# Nanobody design against a Jeotgalibaca porci metallo-hydrolase

The nanobody covers a largely hydrophobic surface on the MBL fold metallo-hydrolase of Jeotgalibaca porci. Its β-strands display phenylalanine, leucine and isoleucine, with a few charged and polar residues alongside.

Target sequence: PFRISFLKTLHPVPCYALEIIEITTGKKLVFTADSGYLADFVSFSKDADVLLADTNFFQGQEGHKVHMTSYEVGNIAKEAKVQKLILTHLPPSGEWEKLLEEAKEAAGDVVVQLAEKDLQIII

Starting nanobody: QVQLAESGGGLVQPGGSLRLSCSASGGTYIFFAYGWYRQAPGKQRELVASIFNFFPDYTNYADSVKGRFTISRDNVEKRVYLEMNNLKPEDTAVYYCNAATFYGEYWGQGTQVTVSS

A model of the two together, with the target as the first chain:
């Protein structure tokens, strides 16, 4: 069985982050959806096996009310002690290796990856 | 509302293979996760395999089935599968499909798998 929980994000339109737990094993996935930084993401993501986080900005643009930076998501992953951080909603400018290195520096020992192409959510 | 239906169960000899399928009907939904669970007589229901449908897919298997069973999904057909290879008598159980959507969690009615000579 699964438990599903939501957290309203920091975004100009109503948007919700998603927590999914497989109850038998406690395996946990968190998807931030579109959001600026919220301190609540640390507790929401606590001990997640995978955190997929909106990482649209490079370090230096912290506090944006729509999207997070590599530093912000890396820090969330580290403080929440997640197993793996996957960076999503990447900057359209490219330079994704730089983004990855910034997130890795902030995340400490957490494994960090860029999202693969072709993420699909079917409605 | 949403209804899940399992198929593909049956009687098979040890070492054989089966493919279970689970299909959803009764609406258009985002399915965030699927699980296959099983319950043998006199035992508690246990997880067999699970898949989180976020990119990339995240799968998990019970230790007893690792290397023999594979969970997969088909987003176009709105189906989840369990490929079961090298079946053993210990795999005999009713197998249940479970799915999680934005609107709630749903269970199938189960399909019997019997592994015996």
């Amino acid at each position: 069985p699964f438990r599903i929980s939501f957290l309203k994000t920091l975004h100009p339109v109503p948007c919700y982050a998603l927590e999914i737990i497989e109850i038998t094993t406690g395996k946990k996935l968190v998807f931030t959806a579109d959001s600026g930084y919220l301190a609540d993401f640390v507790s929401f993501s606590k001990d997640a096996d995978v955190l997929l986080a909106d990482t649209n900005f490079f370090q230096g643009q912290e506090g944006h009310k729509v999207h997070m930076t590599s530093y912000e998501v890396g820090n969330i992953a580290k403080e929440a002690k997640v197993q793996k951080l996957i960076l999503t909603h990447l900057p359209p400018s490219g330079e994704w290796e730089k983004l990855l290195e910034e997130a890795k520096e902030a995340a400490g020992d957490v494994v960090v990856q860029l999202a693969e192409k072709d993420l699909q959510i079917i409605i | 509302q949403v209804q899940l239906a399992e198929s593909g169960g049956g009687l098979v000899q040890p070492g054989g293979s089966l493919r279970l399928s689970c299909s959803a009907s009764g609406g258009t939904y985002i399915f965030f996760a699927y699980g296959w669970y099983r319950q043998a007589p006199g035992k508690q229901r246990e997880l067999v395999a699970s898949i989180f449908n976020f990119f990339p897919d995240y799968t998990n298997y019970a230790d007893s089935v690792k290397g023999r069973f594979t969970i997969s999904r088909d987003n176009v057909e709105k189906r989840v599968y369990l490929e079961m290879n090298n079946l053993k008598p210990e795999d005999t159980a009713v197998y249940y499909c479970n799915a999680a959507t934005f609107y709630g969690e749903y269970w199938g009615q189960g399909t019997q798998v019997t592994v015996s000579s």

All structures and binding outcomes here are computed estimates, presumably sensible but never measured. Each design alters the baseline, the best sequence so far. Residues belong to the nanobody unless marked as the target's.

## A33F/F102Y

A33 in CDR1 rests on target F2, and F102 in CDR3 on target F6. What happens when the first gains a ring and the second a hydroxyl?

Result: The pair is predicted to be very damaging. No reliable pose emerges. Crowding at position 33 is plausible, but the hydroxyl could also contribute.

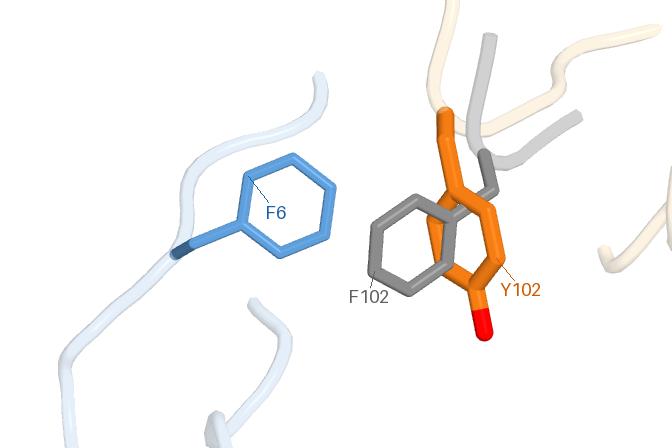
F102Y is overlaid on the baseline pose, with the old side chain gray, the new one orange and target F6 blue. Only one of the repeated predictions is pictured each time, with dashes for its possible hydrogen bonds; only those that persist from model to model count as bonds in the text.

## F32Y/G35S

In CDR1, F32 lies against target L18 and I20, while G35 grazes target F2. How does a hydroxyl at each position fare?

Result: This is a large predicted loss, leaving the nanobody's placement uncertain. Polar groups may be costly to bury against these hydrocarbon side chains.

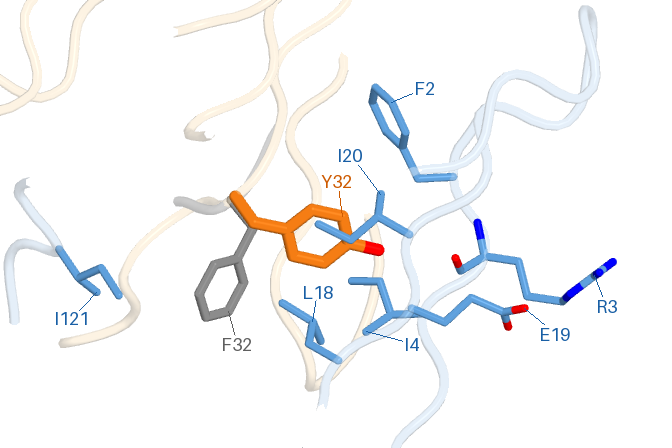
F32Y is overlaid on the baseline pose near target I4, L18 and I20.

## F102V/E105R

F102 touches target F6, and E105, also in CDR3, meets target P1 and hydrogen-bonds to the backbone of target F2. What follows from shrinking one and reversing the other's charge?

Result: The design is expected to be a much weaker binder. Its contacts cannot be assigned, though valine may fall short of target F6 and arginine may forfeit the hydrogen bond.

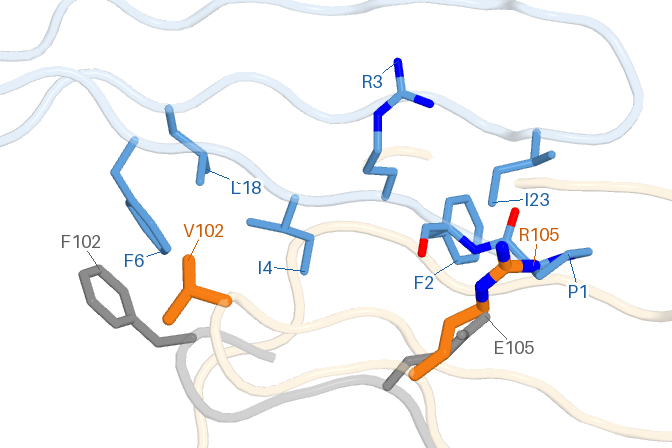
F102V/E105R is superimposed on the baseline pose beside target P1, F2 and F6.

## Y58N

Y58 in CDR2 leans on target V50. What does a smaller, polar asparagine do here?

Result: The change is predicted to destabilize the complex. No dependable pose is found; asparagine presumably offers the target's valine too little nonpolar surface.

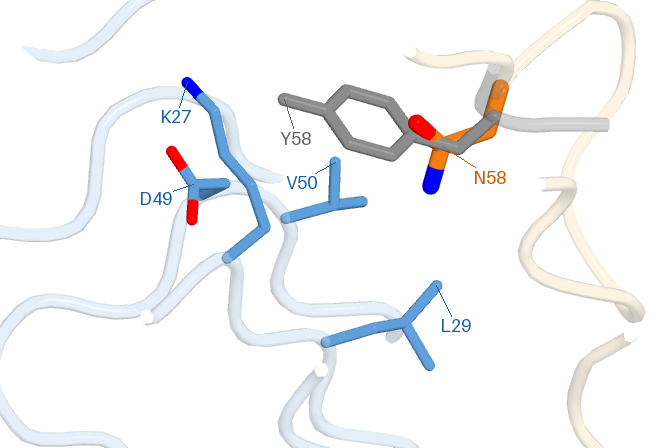
Y58N is overlaid on the baseline pose near target L29 and V50.

## Y29L/G35V

Y29 in CDR1 has no consistent target partner, and G35 only brushes target F2. How do aliphatic side chains suit these positions?

Result: A large loss is predicted, with no clear docking arrangement. Valine may not fit where glycine sits, or replacing Y29 may reshape the loop.

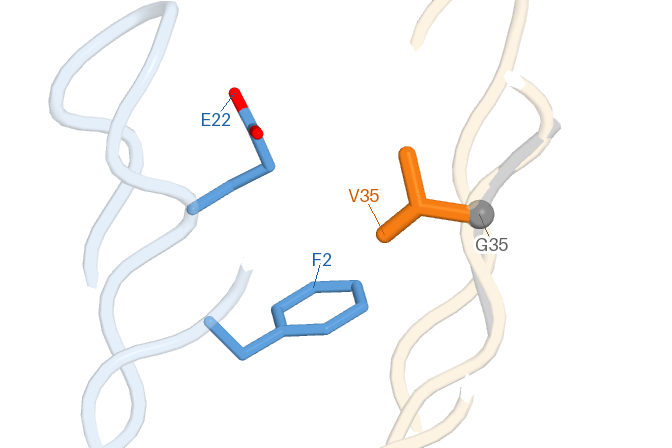
G35V is superimposed on the baseline pose beside target F2 and E22.

## D57T/E105Q

D57 in CDR2 makes no lasting target contact, while E105 touches target P1 and hydrogen-bonds to the backbone of target F2. What if both acids become neutral?

Result: The pair is predicted to be highly advantageous and becomes the baseline. T57 forms backbone-to-backbone hydrogen bonds with target L119 and I121. Q105 keeps the glutamate's interactions and also packs against target F2. Elsewhere, F32 reaches target I4, L47 target T25 and S50 target F2, while N98 eases off target F2 and A100 off target I4.

Threonine may favor an extended backbone that pairs with the target's strand, and glutamine may suit nonpolar neighbors better than a charge does. Neither change can be credited alone.

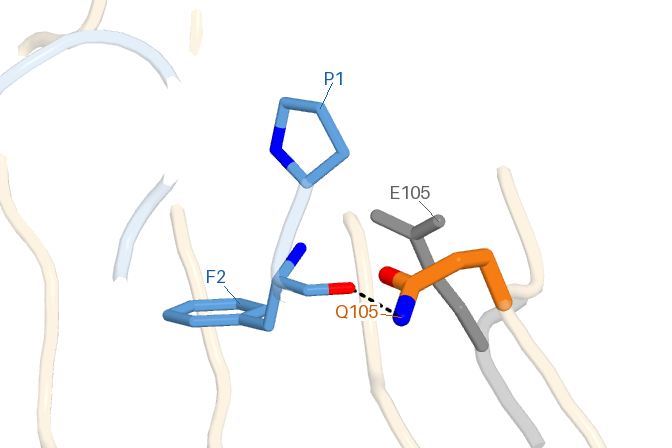
E105Q is shown with target P1 and F2.

## F32L/A33V

F32 now covers target I4, L18 and I20, and A33 sits against target F2. What comes of trimming the first and enlarging the second?

Result: The changes are predicted to destabilize the complex severely, and the pose is unresolved. Leucine may cover less of the patch, while valine may crowd target F2.

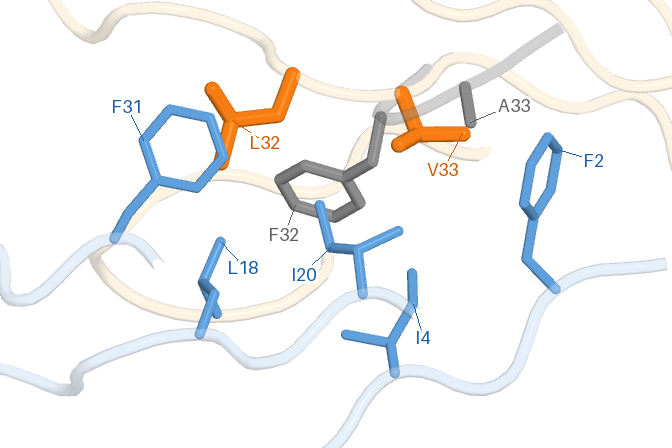
F32L/A33V appears among target F2, I4, L18 and I20.

## A33L

A33 offers target F2 just a methyl group. How does leucine compare when nothing else changes?

Result: A much weaker binder is expected, with no trustworthy pose. Since leucine is also hydrophobic, size is the likely problem, consistent with the designs carrying phenylalanine or valine here.

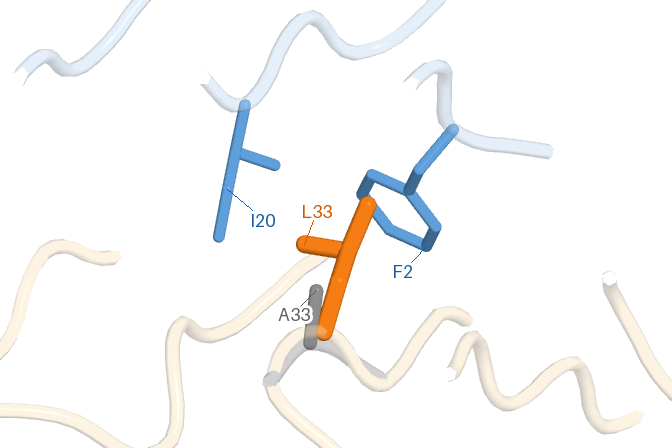
A33L is overlaid on the baseline pose near target F2 and I20.

## F55G/Q105L

F55 in CDR2 lies along target loop residues E116 and K117. Q105 contacts target P1 and F2, hydrogen-bonding to the latter's backbone. What happens without the ring and the amide?

Result: The predicted loss is large, and no convincing complex forms in the model. Leucine's side chain cannot hydrogen-bond, and glycine trades packing for flexibility; either could be responsible.

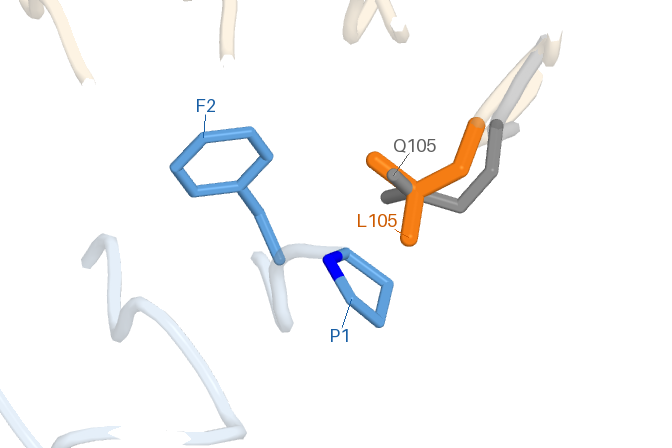
Q105L is superimposed on the baseline pose beside target P1 and F2.

## T57G/Y58R

T57 pairs with the backbone of target L119 and I121, while Y58 now touches target L29, V50 and I121. How do glycine and arginine fare?

Result: Together they are predicted to be severely damaging. The pose is uncertain, but glycine could loosen the paired segment, and arginine would bring charge into a hydrophobic patch.

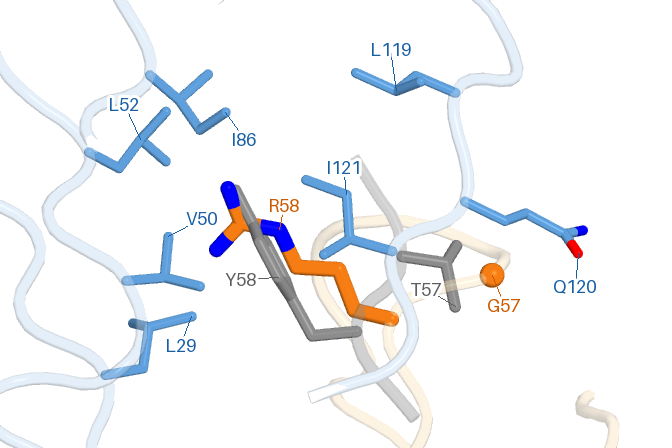
T57G/Y58R is overlaid on the baseline pose near target L29, V50, L119 and I121.

## S50L/N98E

S50 in CDR2 contacts target F2, and N98 in CDR3 skims target P1 and F2. What do added bulk and a negative charge do?

Result: This design is expected to bind far more weakly and cannot be placed reliably. The space around target F2 may be too tight for leucine or too nonpolar for glutamate.

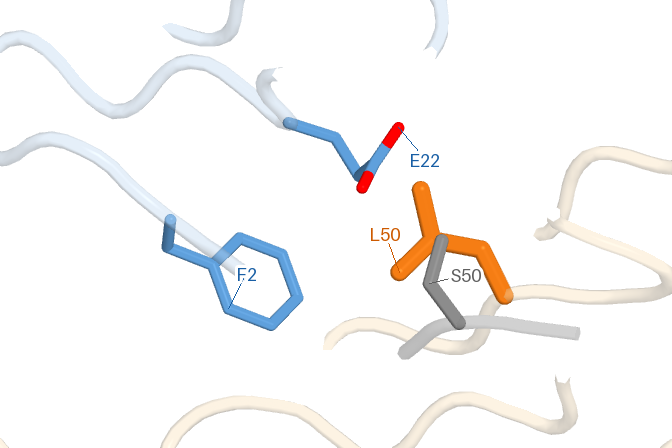
S50L is shown with target F2 and E22.

## F54K/T57E

F54 in CDR2 spans target L18, I20, L29 and F31, and T57 bonds to the backbone of target L119 and I121. What if both become charged?

Result: The outcome is a predicted loss. Of the ring's partners, K54 keeps only target F31. E57 retains the backbone bonds and touches target Q120. P56 picks up target L52 and Y58 adds target F31 and I86, but F52 leaves target I123. Reduced hydrophobic coverage at position 54 is a likely cause, though it is not isolated.

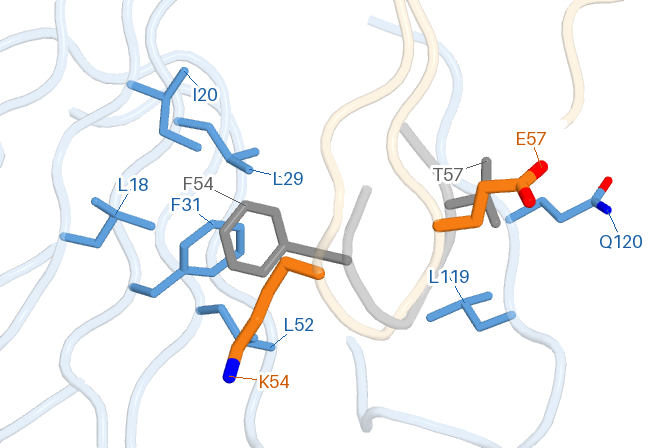
F54K/T57E appears with target L18, I20, F31, L119 and Q120.

## F55Y/T57W

F55 rests on target E116 and K117, near T57's backbone bonds to target L119 and I121. How does this stretch respond to tyrosine and tryptophan?

Result: The pair is predicted to destabilize the complex. Y55 only grazes target L52, L119 and Q120, and W57 has no persistent contact. P56 loses target L119 and I121, while F52 exchanges target I123 for target K27. The added bulk may lift this stretch off the target's strand.

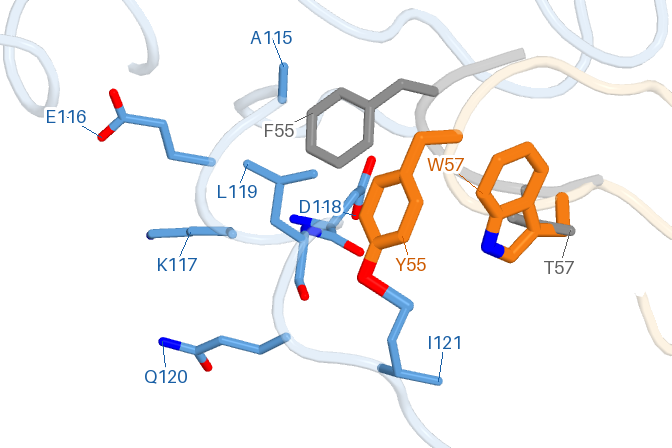
F55Y/T57W is shown along target residues A115 to I121.

## F52S

F52 in CDR2 sits among target F2, I20, L29 and I123. What is the effect of a small, polar serine?

Result: A large predicted loss follows, without a dependable pose. The ring probably bridges hydrophobic side chains from several target strands, which serine cannot do.

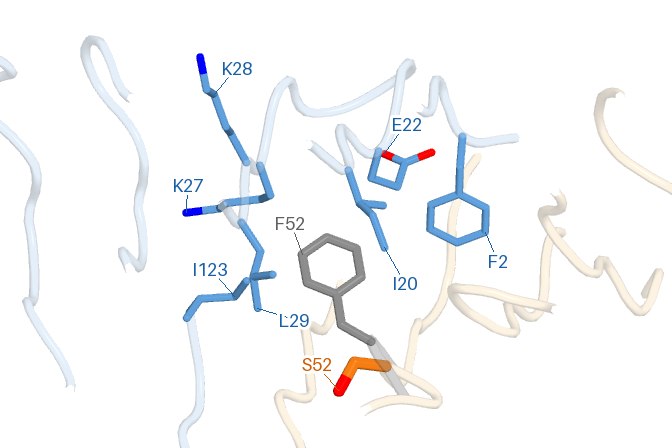
F52S is overlaid on the baseline pose among target F2, I20, L29 and I123.

## Y34P

Y34 in CDR1 makes only glancing contact with target F2. What does proline do here?

Result: Proline is predicted to be very damaging, leaving the pose undefined. So slight a contact does not explain this; proline may instead disturb the nanobody's own backbone.

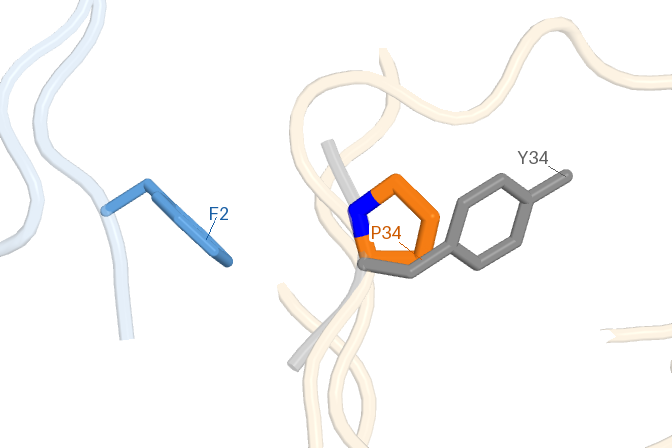
Y34P is superimposed on the baseline pose beside target F2.

## Y58I

Y58 lies against target L29, V50 and I121. How does a branched aliphatic side chain compare with the ring?

Result: The change is predicted to stabilize the complex greatly, and it joins D57T/E105Q in the baseline. I58 keeps those partners and adds target L52 and I123. F54 gains target L52, F55 target A115 and P56 target I86, although F52 loses target I123 and T57 its backbone bond to target L119. Isoleucine probably fits this aliphatic patch more snugly than tyrosine, while supplying nonpolar surface that asparagine lacks.

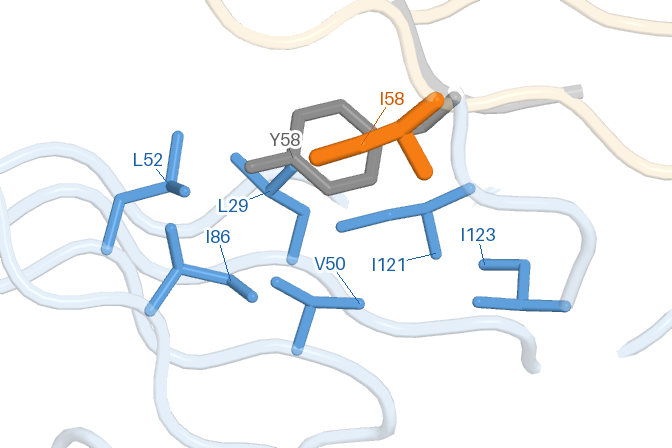
Y58I appears among target L29, V50, L52, I121 and I123.

## G35L

G35 has no side chain and scarcely reaches target F2. What happens with leucine in its place?

Result: A far weaker binder is expected. The nanobody shifts, and L35 finds no steady partner. F32 loses its packing against target L18, framework Y37 against target E22 and S50 against target F2. A side chain here seems to obstruct seating, which also fits the serine and valine designs.

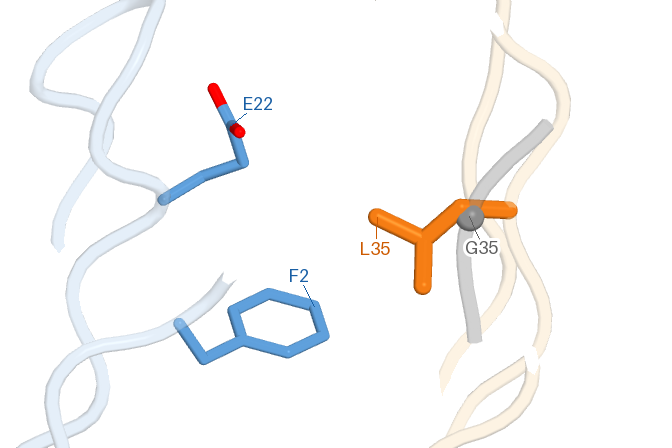
G35L is shown with target F2 and E22.

## F54L/T59G

F54 covers target L18, I20, L29, F31 and L52, while T59 in CDR2 pairs with the backbone of target I121 and I123. What follows from making both smaller?

Result: The pair is predicted to be damaging. L54 holds target L29, F31 and L52 but misses target L18 and I20, and F32 also loses target I20. G59 keeps the backbone bonds. Leucine's shorter reach may explain the loss, although glycine's flexibility could contribute.

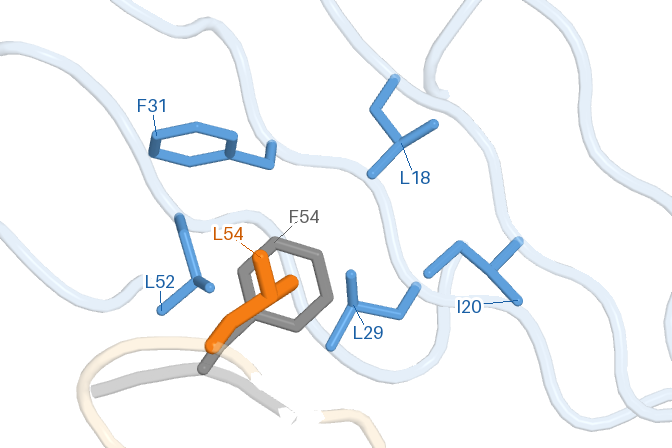
F54L appears among target L18, I20, L29, F31 and L52.

## The resulting nanobody

The best design overall is D57T/Y58I/E105Q, a large predicted gain over the start, with a confidently modelled interface.

Final sequence: QVQLAESGGGLVQPGGSLRLSCSASGGTYIFFAYGWYRQAPGKQRELVASIFNFFPTITNYADSVKGRFTISRDNVEKRVYLEMNNLKPEDTAVYYCNAATFYGQYWGQGTQVTVSS

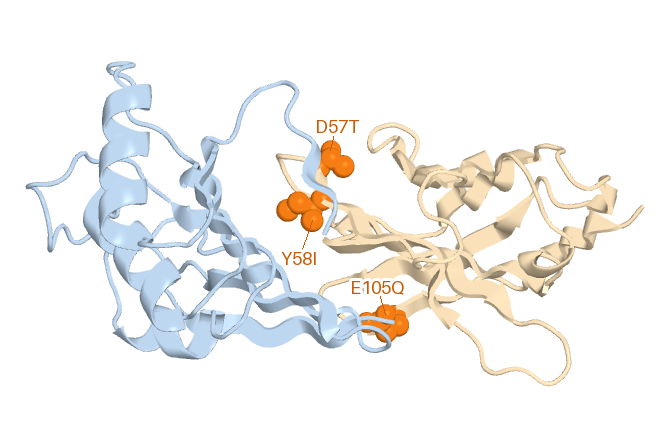
The whole complex shows the target in pale blue and the nanobody in pale orange, with the D57T/Y58I/E105Q side chains as orange spheres.

## What this target wants from a binder

The predictions favor broad hydrophobic coverage of the target's strands. Phenylalanines at positions 32, 52 and 54 surround target I20, and I58 fits among target L29, V50, L52, I121 and I123. Single changes support F52 and I58 directly, whereas the evidence for F32 and F54 comes from paired changes.

They also favor backbone pairing of T57 with target I121 and of T59 with target I121 and I123, with F55 and P56 against the adjacent target loop. Near the start of the target chain, Q105 supplies a neutral hydrogen-bonding group for the backbone of target F2, and F102 meets target F6. Framework Y37 adds a hydrogen bond to target E22.

Beside target F2, the predictions prefer small residues, A33 and G35. They argue against bulk at those positions, proline at 34 and small polar side chains at 52 or 58. Less directly, they discourage charge at 54 or 58 and tryptophan at 57.